# A nanobody against an EF-hand domain-containing protein

The surface this nanobody covers has two parts: helices bearing aromatic, aliphatic and acidic side chains, and an adjoining loop with an aspartate and two lysines. It belongs to an EF-hand domain-containing protein from flowering plants (Mesangiospermae).

Target sequence: MIKVQSVFSTLERGRGFLSLEEVYEALIKLGFSLDSPAFYTVCESFDKSKKGMIQLDEFISLCIFVQSARNLFNSFDTSKQGRVTLDFNQFVYCTANCRI

Starting nanobody: QVQLVESGGGLVQAGGSLRLSCAASGFTSGIFLLRWYRQAPGKEREWVAAIYSSSSDAYYADSVKGRFTISRDNAKNTVYLQMNSLKPEDTAVYYCNVVGFPDGERPRSYWGQGTQVTVSA

Modelled complex:
């Protein structure tokens, strides 16, 4: 939480928001690397105004989601293959736990 | 090289209509977010409309809701702004803005050169 706020403050430079480019940079600094479809879907989901301008509260929520998703993925990827096979019920479990 | 080219601006009487186009080229990966901004003389550039490519939902500034419609043609990498019931206060240079992954590695934002819209009383 403190690290998330610190990274946000470093990049936003008094504007009160991050651009999507800056959100991407912030996620890299926090240890997340999302591909294009995942990154844009997450940004759109948390961007309340839909202007492509992510405020601090939205960024915090976004980071909590991505961290929860990674933790849940890792709980299924016990052999560290970077891929999991989920049936429908497992998929429902994962999405419900990430508060999608 | 990434390029954005706006067109469709011009002079129109109040109550009239214009359709702006913005053609994007030079992206190796898809475009994700397409926006229109405008800047009236002596004012800051303001957001007008946006559309995310992953969703067909469009979003508008309150001042243009119900009068303007943003749309896109992903096959042509082109975004449009249909402007109806134009008012003199809509007079501005209109800029398209695109966010995408041009090199496939990180997102970048690009601006067009702008197209003038003048609405006479």
């Amino acid at each position: 939480m403190i690290k998330v706020q610190s990274v946000f403050s470093t990049l936003e430079r008094g504007r009160g928001f991050l651009s999507l480019e800056e959100v991407y940079e912030a996620l890299i600094k926090l240890g997340f690397s999302l591909d294009s479809p995942a990154f844009y879907t997450v940004c759109e989901s948390f961007d309340k105004s839909k202007k492509g301008m992510i405020q601090l509260d939205e960024f915090i929520s976004l980071c909590i989601f991505v961290q929860s998703a990674r933790n849940l993925f890792n709980s299924f990827d016990t052999s560290k293959q970077g891929r999991v096979t989920l049936d429908f019920n497992q998929f429902v479990y994962c999405t419900a736990n990430c508060r999608i | 090289q990434v390029q954005l080219v706006e067109s469709g601006g011009g002079l129109v009487q109040a109550g009239g209509s214009l359709r702006l186009s913005c053609a994007a080229s030079g992206f190796t990966s898809g475009i994700f977010l397409l926006r229109w901004y405008r800047q009236a003389p002596g004012k800051e550039r303001e957001w007008v409309a946006a559309i995310y490519s992953s969703s067909s939902d469009a979003y508008y500034a309150d001042s243009v809701k119900g009068r303007f419609t943003i749309s896109r043609d992903n096959a042509k990498n082109t975004v449009y702004l249909q402007m109806n019931s134009l008012k003199p206060e809509d007079t501005a240079v209109y800029y398209c803005n695109v966010v995408g992954f041009p090199d496939g590695e990180r997102p970048r934002s690009y601006w067009g050169q702008g197209t003038q819209v003048t609405v006479s009383a």

Nothing here is measured in a lab: both the structures and the effects of mutations are computed. Numbering runs sequentially along each chain and follows no antibody scheme. Each round mutates the incumbent, the best binder so far.

## CDR2 and the target's lysine loop

What does glycine in place of Ala58 do, at a CDR2 position with no lasting target contact? It is predicted to boost binding, and the variant becomes the incumbent. Gly58 makes no lasting contact either, so the contacts do not explain the gain.

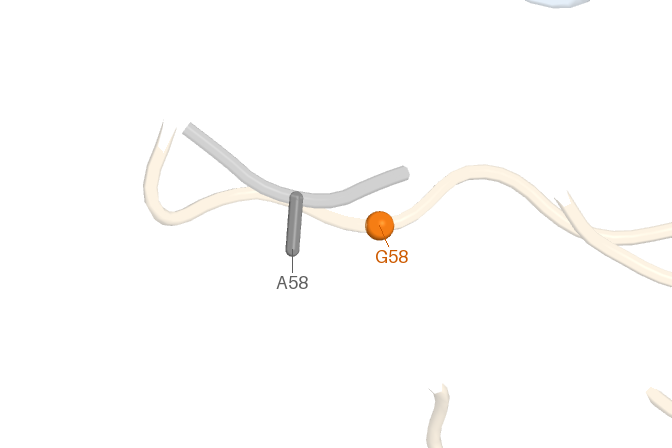
Glycine in place of Ala58, with old in gray and new in orange; target residues, blue in close-ups, are too distant to appear here. The close-ups each come from a single predicted structure, whose polar contacts are dashed; the text goes by what most predictions agree on, which may be fewer bonds.

How does glutamate in place of Ala50 fare, where the CDR2 alanine grazes target Lys50 and Lys51? Predicted affinity decreases sharply, and no reliable pose emerges. Although the lysines offer opposite charges, there may be too little room for glutamate.

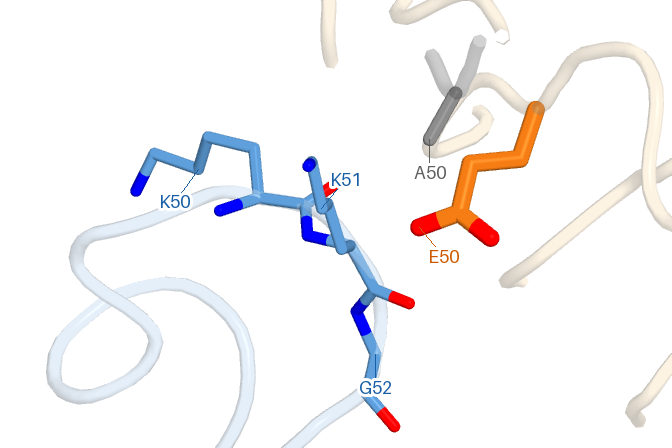
Glutamate in place of Ala50, beside target Lys50, Lys51 and Gly52.

## CDR3 and the surface around target Tyr24

What follows from proline in place of Glu105, whose backbone hydrogen-bonds to target Tyr24? Predicted affinity increases, and the mutation is kept. Pro105 only brushes target Tyr24, Leu34, Asp35 and Ser36, but binder Phe32 gains contact with target Cys43, and binder Ser53 and Ser54 hydrogen-bond to target Tyr40. Proline may stiffen CDR3 in a shape that seats the other loops better.

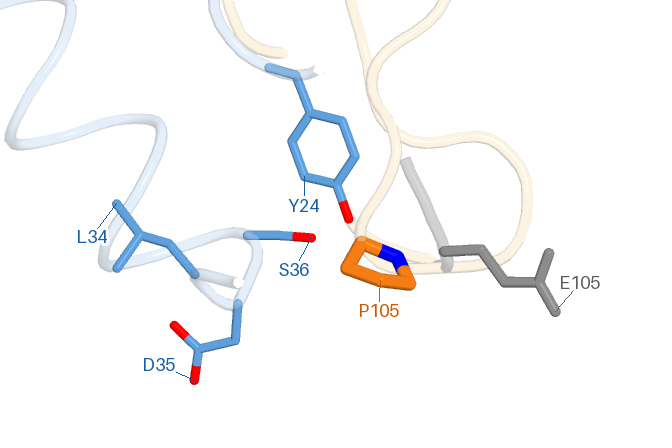
Proline in place of Glu105, near target Tyr24, Leu34, Asp35 and Ser36.

What about phenylalanine in place of Pro107, which rests against target Tyr24 and Phe39? This is computed to be strongly unfavorable, leaving the binder's placement uncertain. The compact proline ring probably both shapes CDR3 and fits against these aromatics in a way a bulky phenyl group cannot.

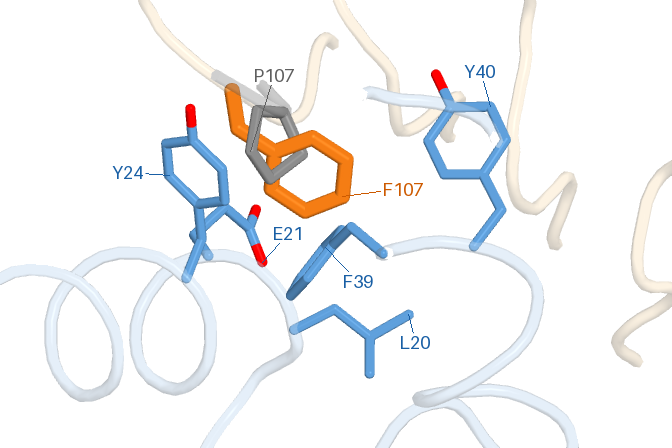
Phenylalanine in place of Pro107, with target Tyr24, Phe39 and their neighbors.

How does serine in place of Gly104 perform, given the glycine's backbone hydrogen bond to target Ser36? Predicted affinity is lower. Ser104 has no steady partner, and although CDR3 gains hydrogen bonds to target Tyr24 and Glu21, binder Phe32 loses target Cys43 and binder Ser53 loses a bond to target Tyr40. The loop may need a backbone shape that glycine adopts more easily.

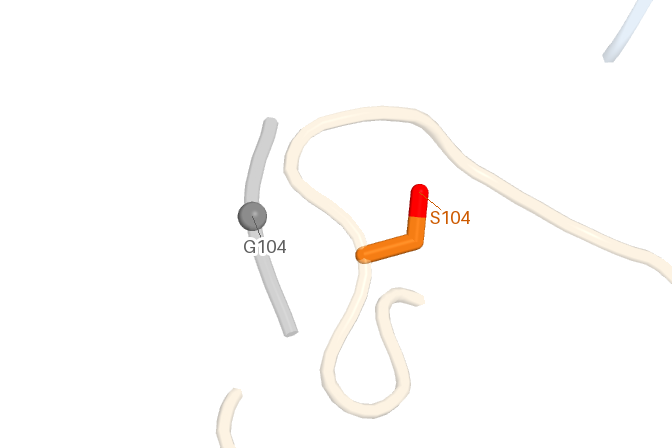
Serine in place of Gly104, with the old binder laid onto the new pose.

## The three CDRs across the helices and loop

What happens with phenylalanine in place of Tyr52, a CDR2 residue that lies against target Tyr40, Glu44, Asp47 and Lys50 and hydrogen-bonds to Asp47? The mutation is predicted to diminish binding. The ring still meets target Glu44 and Lys50, but the bond to Asp47 disappears with the hydroxyl, which likely explains the cost.

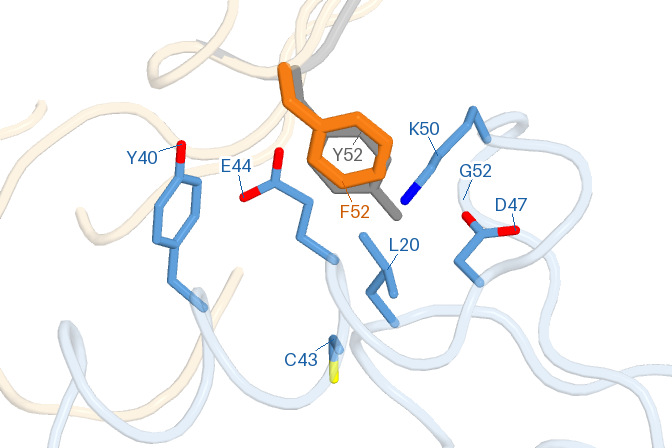
Phenylalanine in place of Tyr52, among target Tyr40, Glu44, Asp47 and Lys50.

What comes of glycine in place of Pro105, which lightly touches target Tyr24 and Leu34 through Ser36? Predicted affinity decreases, so proline stays. Gly105 restores the backbone hydrogen bond to target Tyr24, yet binder Phe32 loses target Cys43 and binder Ser54 loses contacts with target Tyr40. As with glutamate, that bond seems worth less than proline's rigidity.

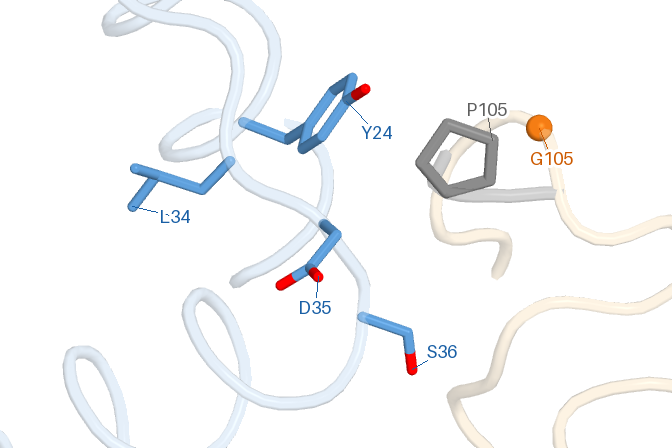
Glycine in place of Pro105, near target Tyr24, Leu34, Asp35 and Ser36.

How do phenylalanine in place of Tyr52 and aspartate in place of Ser53 fare together, when the old residues hydrogen-bond to target Asp47 and Tyr40, respectively? Predicted affinity is much lower. Phe52 retains target Glu44 and Lys50, Asp53 finds no stable contact, and CDR1 loses packing on target Leu20, Phe39 and Cys43. The drop exceeds that for Phe52 alone, suggesting that aspartate adds a penalty, perhaps by bringing negative charge toward an acidic patch.

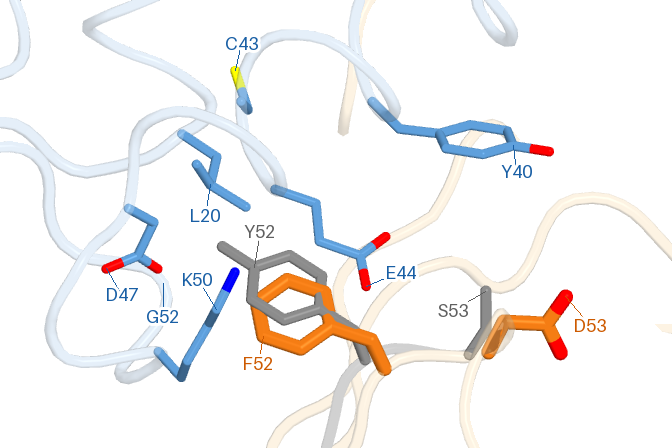
Phenylalanine in place of Tyr52 and aspartate in place of Ser53, with target Tyr40, Glu44, Asp47 and Lys50.

What results from tryptophan in place of Phe32 plus phenylalanine in place of Pro107? In CDR1, Phe32 sits against target Leu20, Phe39, Tyr40 and Cys43, while Pro107 meets target Tyr24 and Phe39. The pair is predicted to diminish binding greatly and yields no dependable pose. Phe107 does that alone, so tryptophan's own effect is unknown.

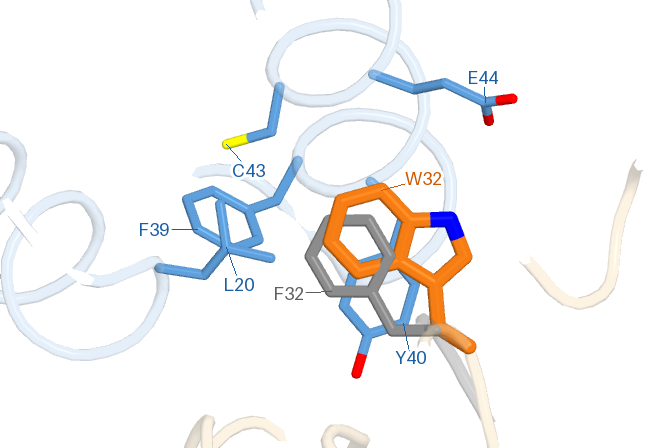
Tryptophan in place of Phe32, facing target Leu20, Phe39, Tyr40 and Cys43.

What does valine in place of Leu33 do, where the CDR1 leucine leans on target Leu20? It is computed to be unfavorable. Val33 scarcely reaches Leu20, so the shorter side chain probably gives up useful hydrophobic contact, despite a new hydrogen bond from binder Arg35 to the backbone of target Gly52.

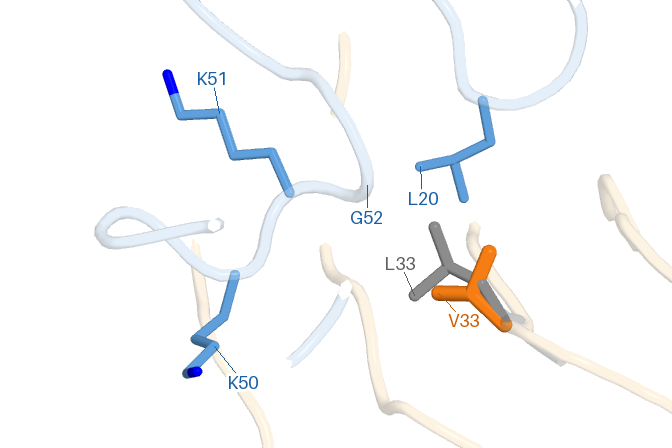
Valine in place of Leu33, with target Leu20, Lys50, Lys51 and Gly52.

What about arginine in place of Ala50 together with serine in place of Pro105? The alanine contacts target Lys51, and the proline skims target Tyr24 and Leu34 through Ser36. Predicted affinity decreases steeply, with no trustworthy pose. Crowding by arginine and a looser CDR3 are both plausible, but this round cannot separate them.

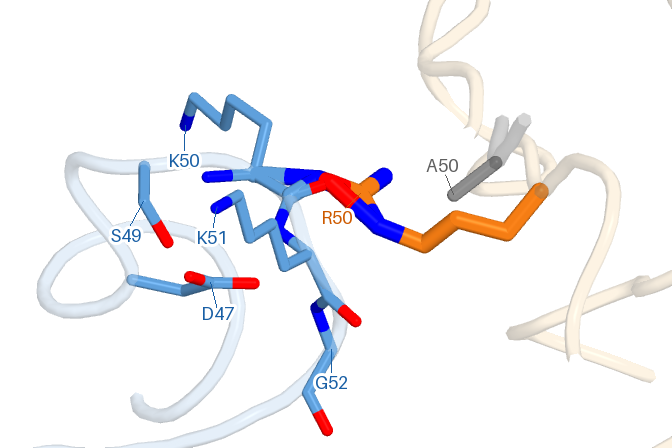
Arginine in place of Ala50, beside target Asp47, Lys50 and Lys51.

How does tyrosine in place of Arg108 fare, at a CDR3 position that just reaches target Glu21? Predicted affinity is essentially unchanged, and the incumbent stays. Tyrosine touches Glu21 just as lightly, while binder Ser109 gains a hydrogen bond to it. The arginine's charge apparently contributes little.

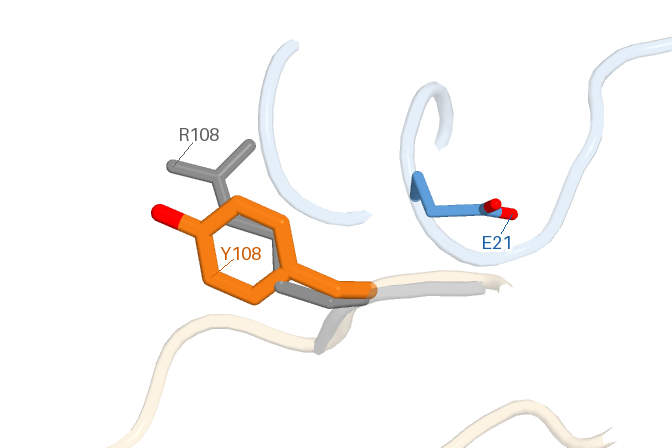
Tyrosine in place of Arg108, near target Glu21.

What follows from arginine in place of Tyr52 with leucine in place of Arg108? Tyr52 hydrogen-bonds to target Asp47 and packs among its neighbors, whereas Arg108 only grazes target Glu21. The combination is computed to be highly unfavorable, and no clear binding mode emerges. Earlier rounds make the loss of Tyr52 the likelier cause, though neither mutation is tested alone.

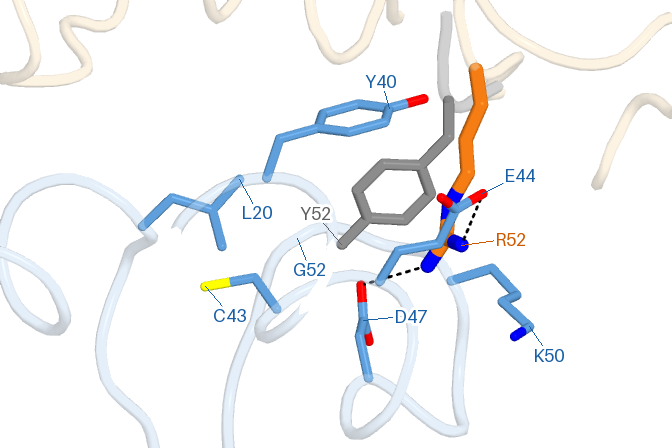
Arginine in place of Tyr52, among target Tyr40, Glu44, Asp47 and Lys50.

## Target Tyr40, Leu20 and the adjoining loop

What happens with isoleucine in place of Phe32 and asparagine in place of Phe101? Phe32 contacts target Leu20, Phe39, Tyr40 and Cys43, and Phe101 in CDR3 covers target Ser36 and Phe39. Predicted affinity is higher, and both mutations join the incumbent.

Ile32 keeps the same partners, while Asn101 lies against target Tyr40 and hydrogen-bonds to it. That tyrosine also gains a bond to the backbone of binder Gly30 and gives up those to binder Ser53 and Ser54. Binder Tyr52 now reaches target Leu20, and binder Pro107 reaches target Glu21. The smaller side chains may let the loops settle more closely around Tyr40, but neither can be credited separately.

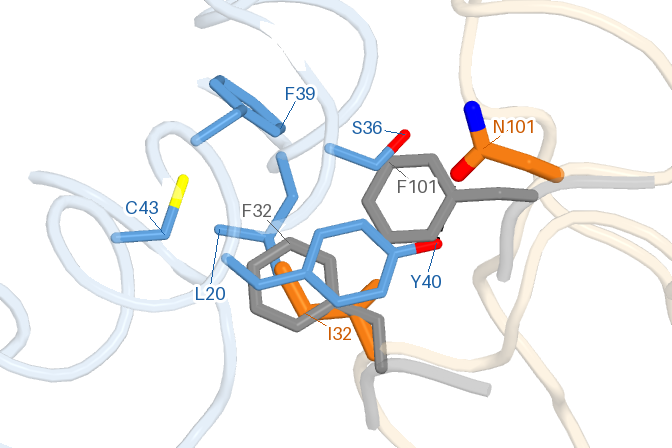
Isoleucine in place of Phe32 and asparagine in place of Phe101, with target Leu20, Ser36, Phe39, Tyr40 and Cys43.

How does threonine in place of Gly30 perform, where the CDR1 backbone now bonds to target Tyr40? It is predicted to diminish binding severely. Thr30 holds no steady contact, and despite new contacts along CDR3, binder Ile32 loses target Leu20 and Cys43. A branched side chain probably obstructs the close approach or backbone shape that glycine allows.

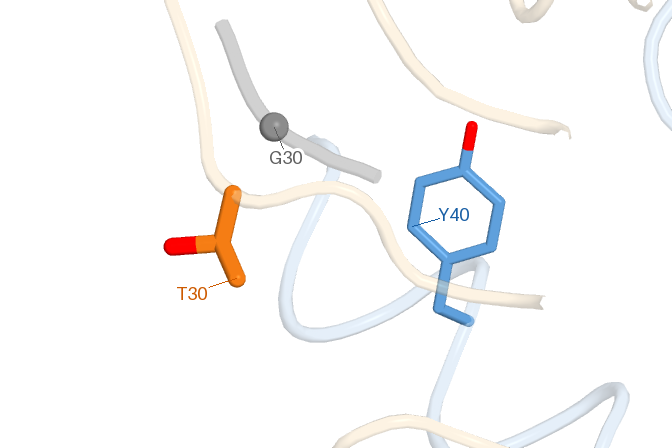
Threonine in place of Gly30, near target Tyr40.

What comes of histidine in place of Leu33, the partner of target Leu20? Predicted affinity decreases. His33 keeps Leu20, adds target Lys51 and hydrogen-bonds to the backbone of target Lys50, but binder Arg35 loses its bond to the Lys51 backbone. Taken with the valine result, this suggests that leucine offers enough nonpolar reach without disturbing its neighbors.

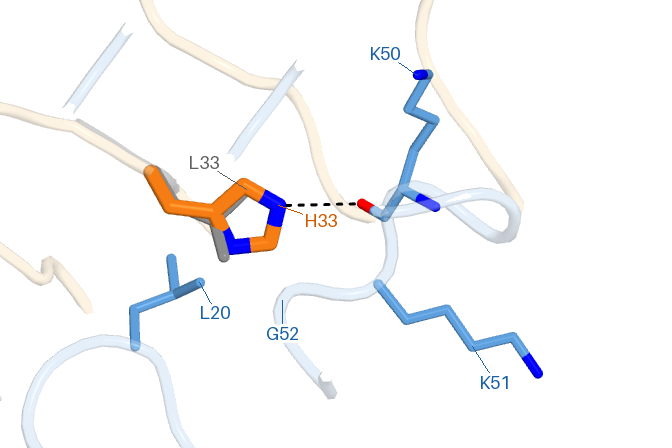
Histidine in place of Leu33, with target Leu20, Lys50, Lys51 and Gly52.

What does glycine in place of Ser54 do, given this CDR2 serine's hydrogen bond to target Glu44? Predicted affinity stays about level, and serine is retained. Gly54 makes only glancing contact with Glu44, so the bond appears dispensable, perhaps because water can replace it.

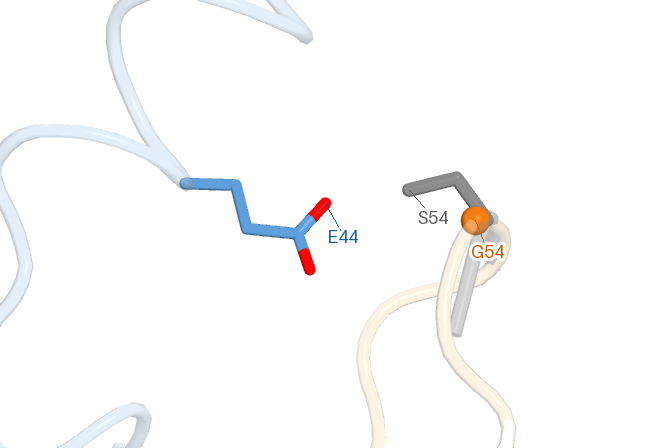
Glycine in place of Ser54, near target Glu44.

How do asparagine in place of Ser54 and aspartate in place of Asn101 fare, when the old residues hydrogen-bond to target Glu44 and Tyr40, respectively? Predicted affinity is far lower. Asn54 rests on target Tyr40, and Asp101 bonds to target Ser36 instead. Binder Gly30 loses its Tyr40 bond, and binder Ile32 loses target Leu20 and Cys43. Either mutation could be upsetting the arrangement around Tyr40.

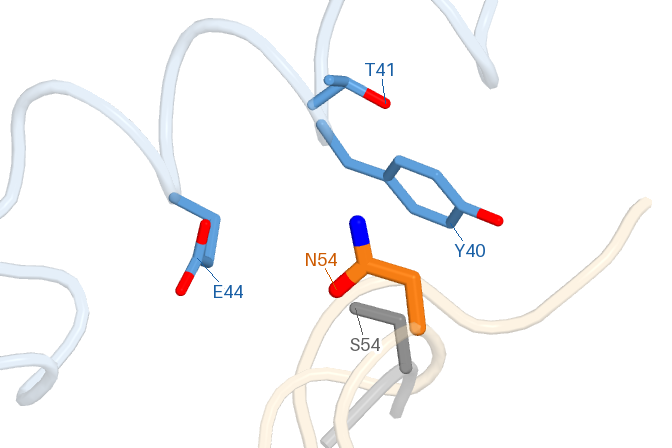
Asparagine in place of Ser54, with target Tyr40, Thr41 and Glu44.

What results from valine in place of Ile31 plus glutamate in place of Ala50? Ile31 in CDR1 brushes target Tyr40, and Ala50 lightly meets target Lys50 and Lys51. The pair is computed to be very unfavorable, and the binder cannot be placed reliably. Glu50 alone behaves the same way, so little can be inferred about valine.

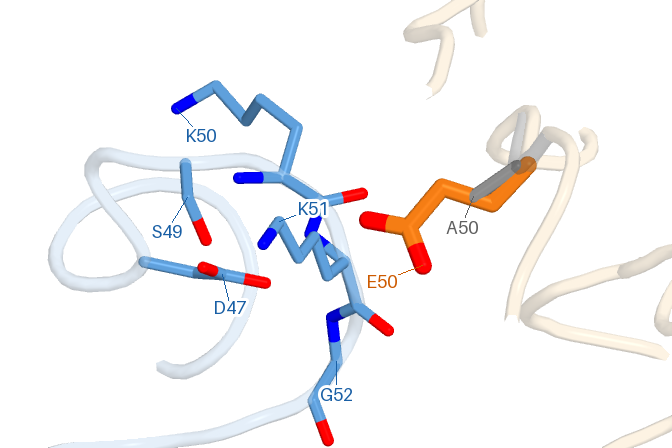
Glutamate in place of Ala50, laid onto the earlier design's pose beside target Asp47, Lys50 and Lys51.

## The whole interface

The best design carries isoleucine in place of Phe32, glycine in place of Ala58, asparagine in place of Phe101 and proline in place of Glu105. Its predicted affinity is much higher than the starting nanobody's, and its interface is modelled with confidence.

Final nanobody: QVQLVESGGGLVQAGGSLRLSCAASGFTSGIILLRWYRQAPGKEREWVAAIYSSSSDGYYADSVKGRFTISRDNAKNTVYLQMNSLKPEDTAVYYCNVVGNPDGPRPRSYWGQGTQVTVSA

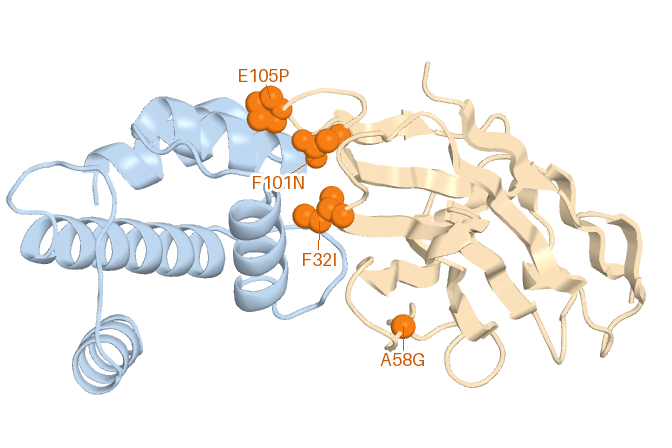
The final complex, with the target pale blue, the binder pale orange and side chains that differ from the start as orange spheres.

On the helices, the predictions favor moderately sized nonpolar side chains: binder Ile32 against target Leu20, Phe39, Tyr40 and Cys43, binder Leu33 against target Leu20, and binder Pro107 against target Glu21, Tyr24 and Phe39. They also favor hydrogen bonds to target Tyr40 from the binder's Gly30 backbone and neutral Asn101, whose benefit is seen only together with Ile32. Binder Gly104 and Pro105 seem to shape CDR3, where Arg106 lies on target Tyr24 and forms a salt bridge with target Glu25.

At the target's loop, the predictions favor binder Tyr52, with its hydroxyl bonded to target Asp47, and a small alanine at binder position 50. Binder Arg35, Trp47 and Tyr59 contact the target's lysines, though no round tests them. Binder positions 54 and 108 each tolerate the single mutation tried there.

The predictions argue against long charged residues at binder position 50, side chains added at Gly30 or Gly104, a bulky aromatic at 107, a shorter or more polar residue at 33, and loss of the Tyr52 hydroxyl. Aspartate at 53 or 101 also looks costly, although each appears only alongside another mutation.